Fitting a nanobody to a Francisellaceae DUF3568 family protein

The site on this DUF3568 family protein poses a problem of mixed chemistry. It is built mostly from beta strands, where oily isoleucines and aromatic tyrosines lie among charged lysines and glutamates. A binder has to cover nonpolar surface while accommodating the charges beside it. Every structure and outcome here is computed, and none rests on a binding measurement.

Target sequence: MKNMKILTLCLITALVLSACSNNSSLAEDLNSTSKSVVNFINGIFSAEIDNTSVQSVYNATKLALNNNGNYDIKKSDIKDGYAEISGIVKSNKDPFEIKMIKSNNDIINMYIKIGTFGDKQASVNLLSDVRNILGL

Starting nanobody sequence: QVQLVESGGGLVQAGGTLKLSCAASGSNFYAYIMAWYRQAPGKQRELVASITIFDDIDYADSVKGRFTISKDNAENTLYLRMNSLKPEDTAVYYCKATVLRRGRLVDYWGQGTQVTVSS

Modelled complex:
Amino acid sequence: MKNMKILTLCLITALVLSACSNNSSLAEDLNSTSKSVVNFINGIFSAEIDNTSVQSVYNATKLALNNNGNYDIKKSDIKDGYAEISGIVKSNKDPFEIKMIKSNNDIINMYIKIGTFGDKQASVNLLSDVRNILGL
Amino acid sequence: QVQLVESGGGLVQAGGTLKLSCAASGSNFYAYIMAWYRQAPGKQRELVASITIFDDIDYADSVKGRFTISKDNAENTLYLRMNSLKPEDTAVYYCKATVLRRGRLVDYWGQGTQVTVSS
Repeated sequence: MKNMKILTLCLITALVLSACSNNSSLAEDLNSTSKSVVNFINGIFSAEIDNTSVQSVYNATKLALNNNGNYDIKKSDIKDGYAEISGIVKSNKDPFEIKMIKSNNDIINMYIKIGTFGDKQASVNLLSDVRNILGL
Repeated sequence: QVQLVESGGGLVQAGGTLKLSCAASGSNFYAYIMAWYRQAPGKQRELVASITIFDDIDYADSVKGRFTISKDNAENTLYLRMNSLKPEDTAVYYCKATVLRRGRLVDYWGQGTQVTVSS
């Protein structure tokens, strides 16, 4: 709990400092960890999560969204190798969409778009919460 | 690896229509960010249209209302329907796929297809 909050605060601080330069420094910071590589293009935040399953990421993502309190889930679906969750950001009524796709055994590609144009900070925070729930 | 093969280019009169296709190899085509670019002689390559995994579509201002991007996930094919063609649309048209591979976004390009619009 304490480490998760400290980590989240550090990521938020790093994101704010990087907002004046470019997105590559935040992606490089996250890439230097053992957890995942993160990318942000066309408003879409994408990352790989290792040592997990579509079911685990799907469950963790729903929990993270609900625990946050700023998301109203309108649709969720899971199939073999694939999951999606979508809905509304409560604070500004923008849409959000999340897709989780099995890449290989134990590797899930996660795609996040929060807001009409994409919110990098919110996406990084969501990924961080998902990883903390998974212990990854 | 992803291979991209464009087709459907050719010579057309101004005001005419063409439909470009881009056949993609590889798994998870539905997750690719797909785009059409074009390059006229002596000019830089420019974005024409793009479509994402979430079906978000963007167009260059110069083609809005005339061109339509679409994809068929079952056939692993990206399309560009070009209506009301103008001589300034003359260019080599390229398909691009941006793909998440080993946690990184990687761009793949097709060889291009020539579109020539005569006045």

Residues are numbered sequentially along each chain, without an antibody numbering scheme. Changes are always in the binder, and each variant is made from and compared with the current lead, initially the starting nanobody.

Q: What is the predicted effect of D56N on binding?

A: Negative. The binder's D56, in CDR2, forms a salt bridge with target K113, though it also sits near the like charge of target E97. Asparagine removes that repulsion and still lies against K113, but offers only a neutral hydrogen bond. The ion pair seems to be worth more than the repulsion costs, and D56 stays.

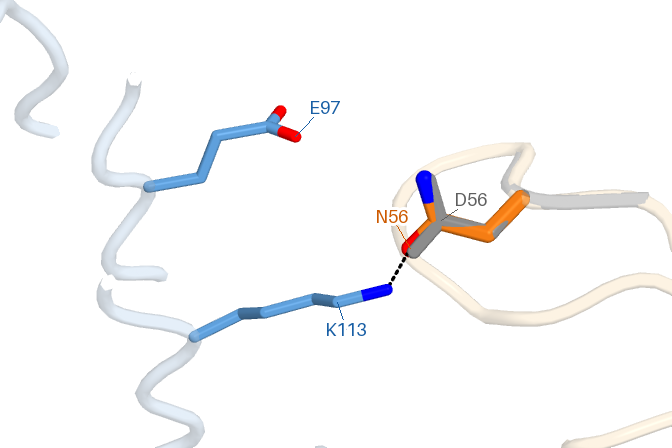
D56N beside target E97 and K113, with the old side chain in gray, the new one in orange and target residues in blue. These views use one predicted model apiece and draw its polar contacts as dashes; the text follows the consensus of the predictions, so the two can differ.

Q: Is D58E/R101S a good idea or a bad one for binding?

A: A good idea, as predicted affinity rises. Binder position 58, in CDR2, goes from having no lasting contact to grazing target N42 with the longer glutamate. Position 101, in CDR3, has no stable contact as either arginine or serine. These contacts explain little, and this variant cannot separate the two changes. It becomes the current lead.

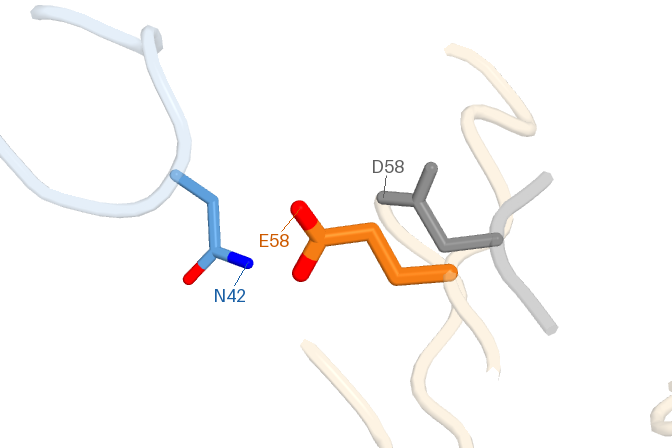
The D58E change, shown with target N42.

Q: Is binding better after D56V, or not?

A: It is predicted to be far worse. The binder's aspartate rests against target K113 and pairs with its charge, whereas valine can form neither a salt bridge nor a side-chain hydrogen bond. The variant has no reliable modelled pose, so its contacts cannot be described. Together with D56N, it suggests that K113 needs a charged partner, and the change is dropped.

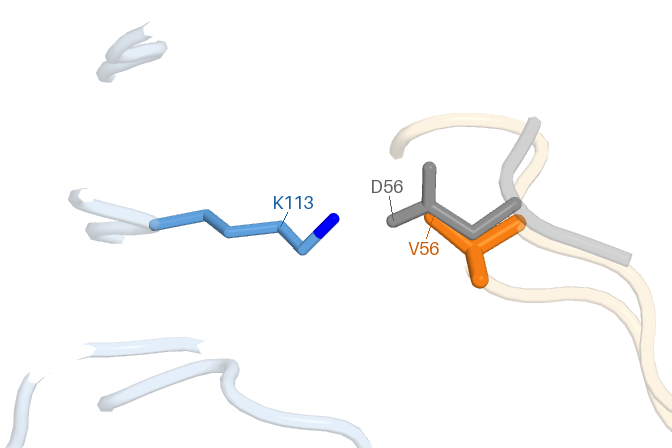
The D56V change, shown with target K113.

Q: Does I33D reduce the binder's affinity for the target?

A: No, it raises the predicted affinity. In CDR1, the binder's I33 only brushes target I41 and N42, and the aspartate only brushes target I44. Trading a hydrophobic side chain for a small acid might affect how the loop sits, but such faint contacts do not account for the gain. I33D joins the current lead.

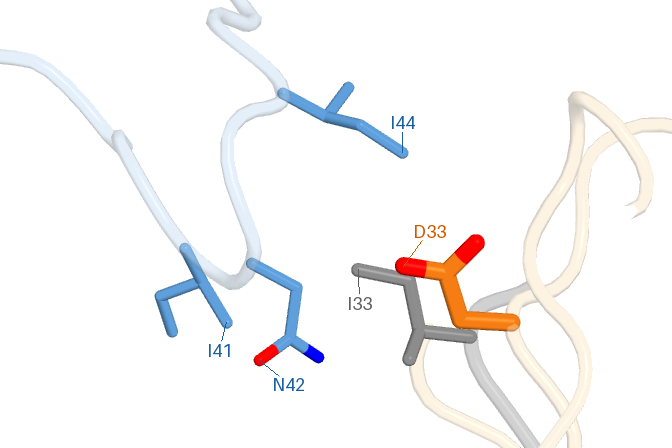
The I33D change, shown with target I41, N42 and I44.

Q: Suppose I53V were introduced. What would happen to binding?

A: It would be expected to weaken. The binder's I53, in CDR2, packs against target K99 and Y111 and makes a backbone hydrogen bond to K99. Valine keeps that bond and the Y111 contact and picks up target I44, but no longer packs against K99. Isoleucine's extra carbon probably helps it reach the nonpolar stem of the lysine, and I53 is retained.

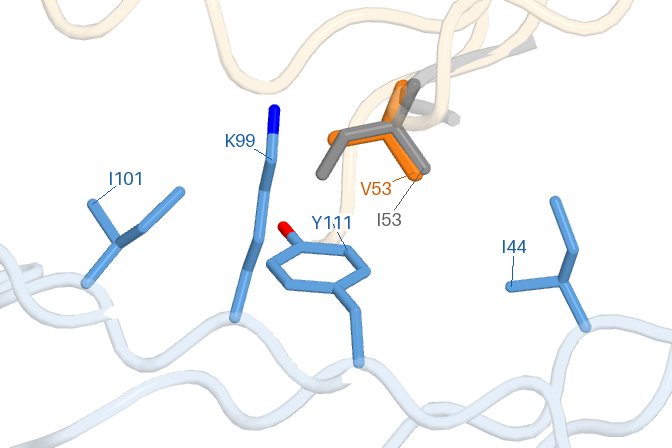
The I53V change among target I44, K99, I101 and Y111.

Q: What does N28Y do to predicted binding?

A: Harm. The binder's N28, in CDR1, hydrogen-bonds to the backbone of target K102 in the current lead. Tyrosine gives this up and lies against target I101 instead. The added nonpolar contact apparently does not repay the lost bond or the cost of fitting a bulky ring, so N28 stays.

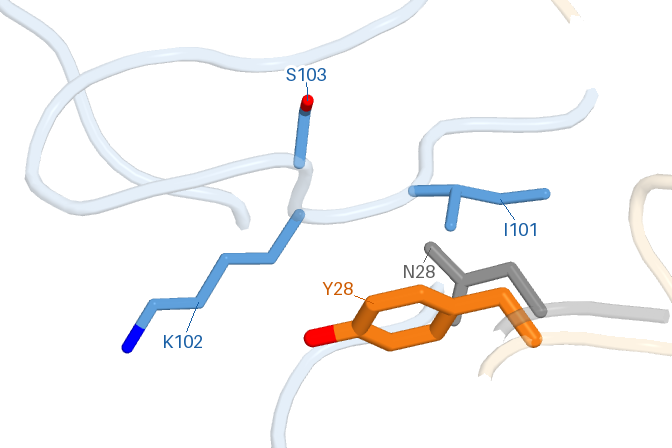
The N28Y change, shown with target I101, K102 and S103.

Q: How about Y32H: good idea or bad idea?

A: Good idea, with stronger binding predicted. The binder's Y32, in CDR1, has no persistent contact with the target, while histidine nestles against target I41, I44 and Y111. The smaller ring plausibly fits where tyrosine cannot, adding a flat surface against two isoleucines and an aromatic side chain. The current lead now carries D58E/R101S/I33D/Y32H.

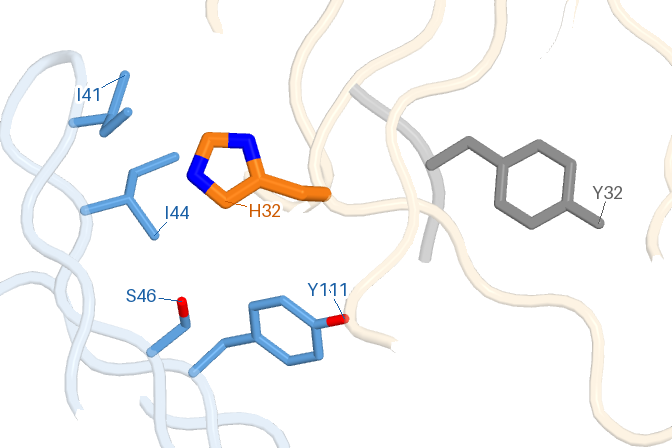
The Y32H change among target I41, I44, S46 and Y111.

Q: Does binding improve with D56E, or not?

A: It does not; predicted binding is about the same. Glutamate preserves the binder's salt bridge to target K113 and also packs against that lysine. Both acids serve where asparagine and valine fall short, which suggests that charge matters more here than exact length. With nothing gained, the current lead keeps D56.

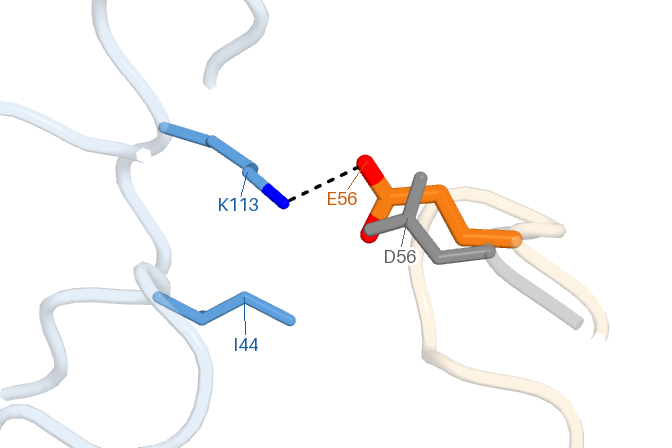
The D56E change, shown with target I44 and K113.

Q: Does I53K lower affinity for the target?

A: Yes, the predicted loss is large. Lysine still touches target Y111, but loses both the packing and the backbone hydrogen bond that isoleucine has with target K99. The whole binder shifts: its Y30 leaves target I101, which its N28 now meets, and its H32 comes away from target I41 and I44.

A positive charge next to K99 is a likely cause of the disruption. Both replacements tried at position 53 give up packing on that lysine, and isoleucine stays.

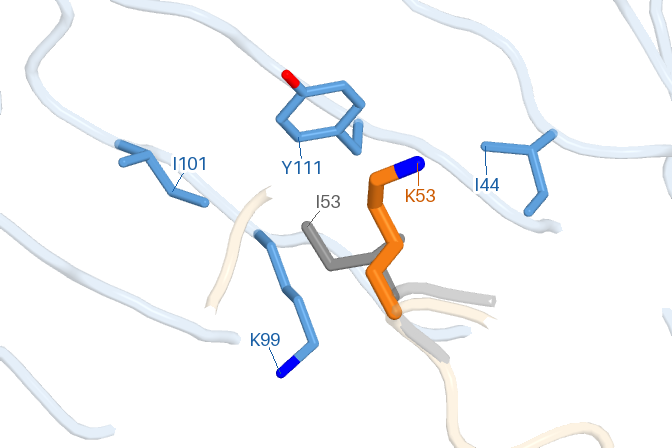
The I53K change among target I44, K99, I101 and Y111.

Q: If R102K were introduced, how would binding respond?

A: Little change is predicted. At this CDR3 position of the binder, arginine and lysine both carry a positive charge and both only skim target E48. The neighboring binder residue G103 loses its backbone hydrogen bond to E48 with no evident penalty, so that bond may contribute little. The current lead keeps R102.

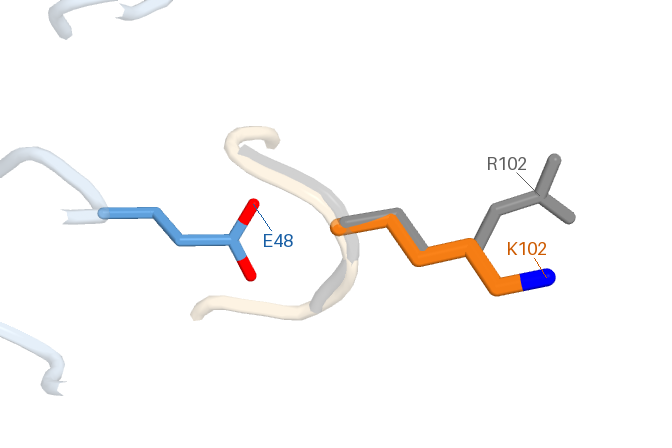
The R102K change, shown with target E48.

Q: How does S101R affect predicted binding?

A: Neutrally. This restores the binder's original CDR3 arginine, and neither residue holds a contact with the target. The result hints that D58E was the useful half of the earlier pair, although the binder has changed elsewhere since then. S101 remains in the current lead.

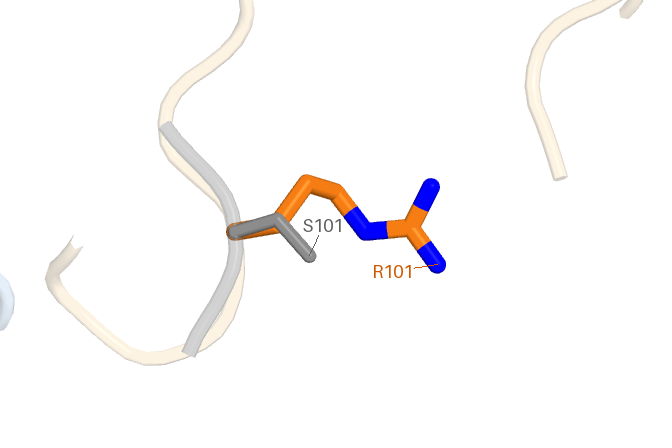
The S101R change, with the old binder laid onto the new pose and no target residue near enough to draw.

Q: Is T52R/F54E a good or a bad idea for binding?

A: A bad one, with a steep drop in predicted binding. In CDR2, the binder's T52 rests on target I44, and its F54 lies against target I44, E97, I98, K99, Y111, I112 and K113. The variant cannot be placed on the target with confidence.

Arginine may be too bulky for the space beside I44, and glutamate replaces a broad nonpolar ring with a charge that could be repelled by E97. Either change or both could be responsible, and neither is kept.

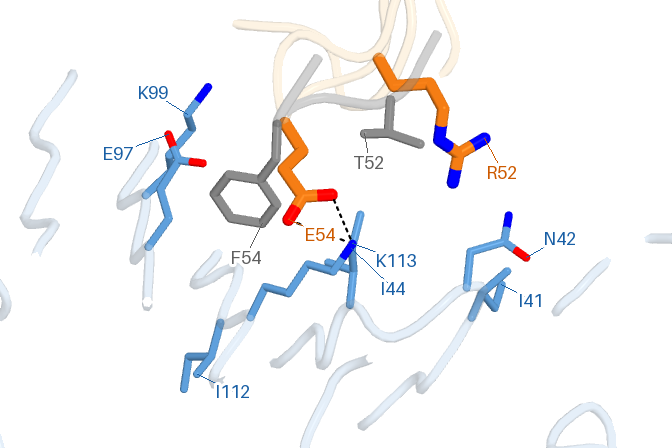
The T52R/F54E changes, with nearby target residues including I44, E97, K99 and K113.

Q: Is binding any better with N28G/F54T?

A: No, it is computed to be much worse. In this lead the binder's N28 has no lasting contact, nor does glycine in its place. Threonine at binder position 54 reaches only target E97 and K113, a fraction of what phenylalanine covers.

New contacts appear elsewhere without making up the loss: binder H32 hydrogen-bonds to the backbone of target I41, binder I53 meets target I44, and binder L100 meets target E48. The missing ring is the likelier cause, though glycine could also loosen CDR1. The current lead stands.

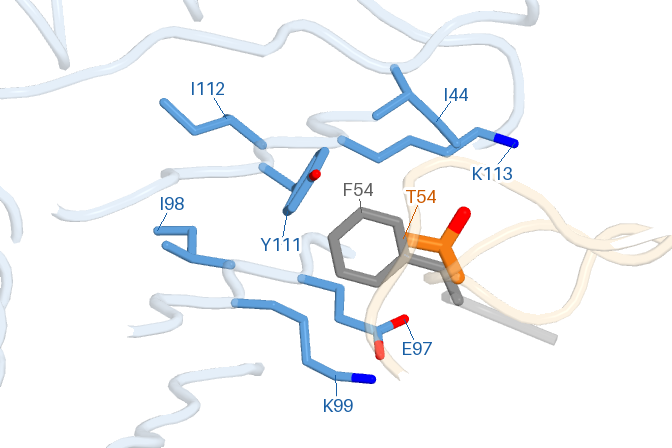
The F54T change, with surrounding target residues including I44, E97, K99, Y111 and K113.

Q: Does Y30D/L105M reduce affinity?

A: Yes, according to the prediction. The binder's Y30, in CDR1, lies against target Y82 and I101. Aspartate keeps I101 and loses Y82, while touching target Y111 and hydrogen-bonding to it and to target N109. In CDR3, methionine covers target N39 and I41 just as the binder's L105 does.

Other contacts rearrange. Binder L100 loses its backbone hydrogen bond to N109 and its packing on Y111, and binder G103 loses its backbone bond to N39. In exchange, L100 touches target E48 and binder H32 bonds to the I41 backbone. The new polar contacts may come at the expense of CDR3's grip, but neither change is tested alone. Both are set aside.

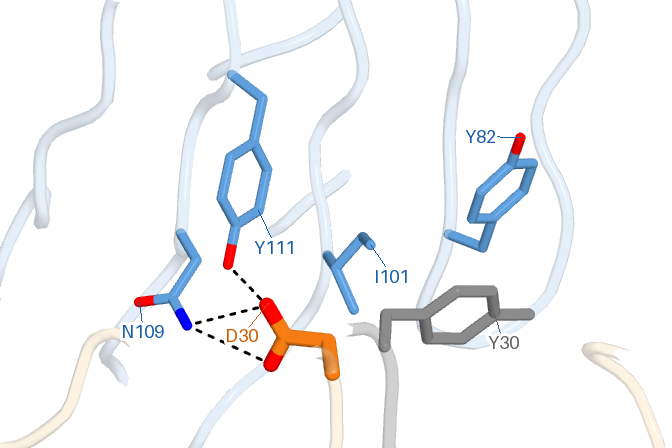
The Y30D change among target Y82, I101, N109 and Y111.

Q: Suppose the binder carried Y30L/F54Y. What would become of its binding?

A: It would probably weaken, going by the prediction. Leucine at binder position 30 keeps tyrosine's contacts with target Y82 and I101, adds target K99 and makes a backbone hydrogen bond to target Y111. Tyrosine at binder position 54 hydrogen-bonds to the backbone of target E97 and Y111. It still packs against target I44, E97, K99 and K113, but no longer against I98, Y111 or I112.

Binder I53 also loses its backbone bond to K99. The added hydroxyl may push the ring out of its close fit, although Y30L could share the responsibility. The current lead is unchanged.

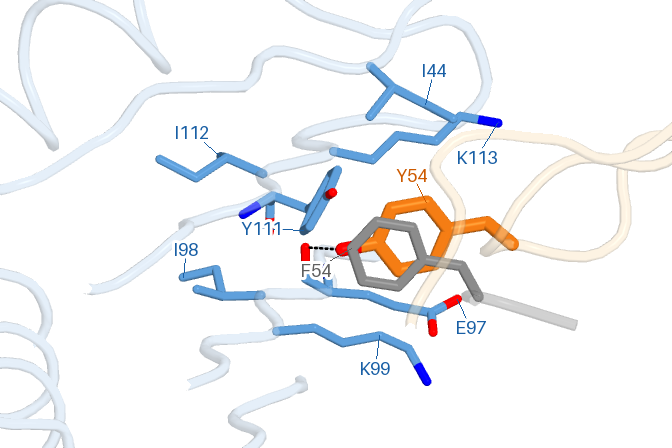
The F54Y change among target I44, E97, I98, K99, Y111, I112 and K113.

The best design overall carries Y32H/I33D/D58E/R101S. It is predicted to bind far better than the starting nanobody, and its interface is modelled with confidence.

Final nanobody sequence: QVQLVESGGGLVQAGGTLKLSCAASGSNFYAHDMAWYRQAPGKQRELVASITIFDDIEYADSVKGRFTISKDNAENTLYLRMNSLKPEDTAVYYCKATVLSRGRLVDYWGQGTQVTVSS

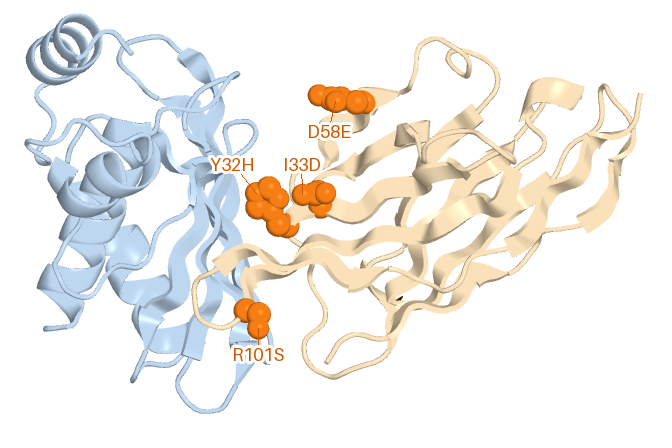
The final complex, with the target in pale blue, the binder in pale orange and the side chains that differ from the start as orange spheres.

For this target, the predictions favor a binder whose CDR2 fits closely against the strands around target K99, Y111 and K113. That means an acid at binder position 56 to pair with K113, isoleucine at 53 against K99 and Y111, and a small residue such as threonine at 52 beside target I44. Phenylalanine at 54 has the broadest contact, although its replacements were only tested alongside other changes.

In CDR1, the predictions favor histidine at 32 against target I41, I44 and Y111, with the binder's Y30 retained over target Y82 and I101. In CDR3, L100 and L105 supply nonpolar packing, while the backbones of L100 and G103 bond to target N109 and N39. Acids at binder positions 33 and 58 accompany predicted gains that the contacts do not explain, and positions 101 and 102 tolerate the swaps tried.

The predictions argue against neutralizing position 56, shortening the side chain at 53 or making it positive, and putting a bulky ring at 28. They also caution against giving up close packing at 30 and 54, even in exchange for new hydrogen bonds.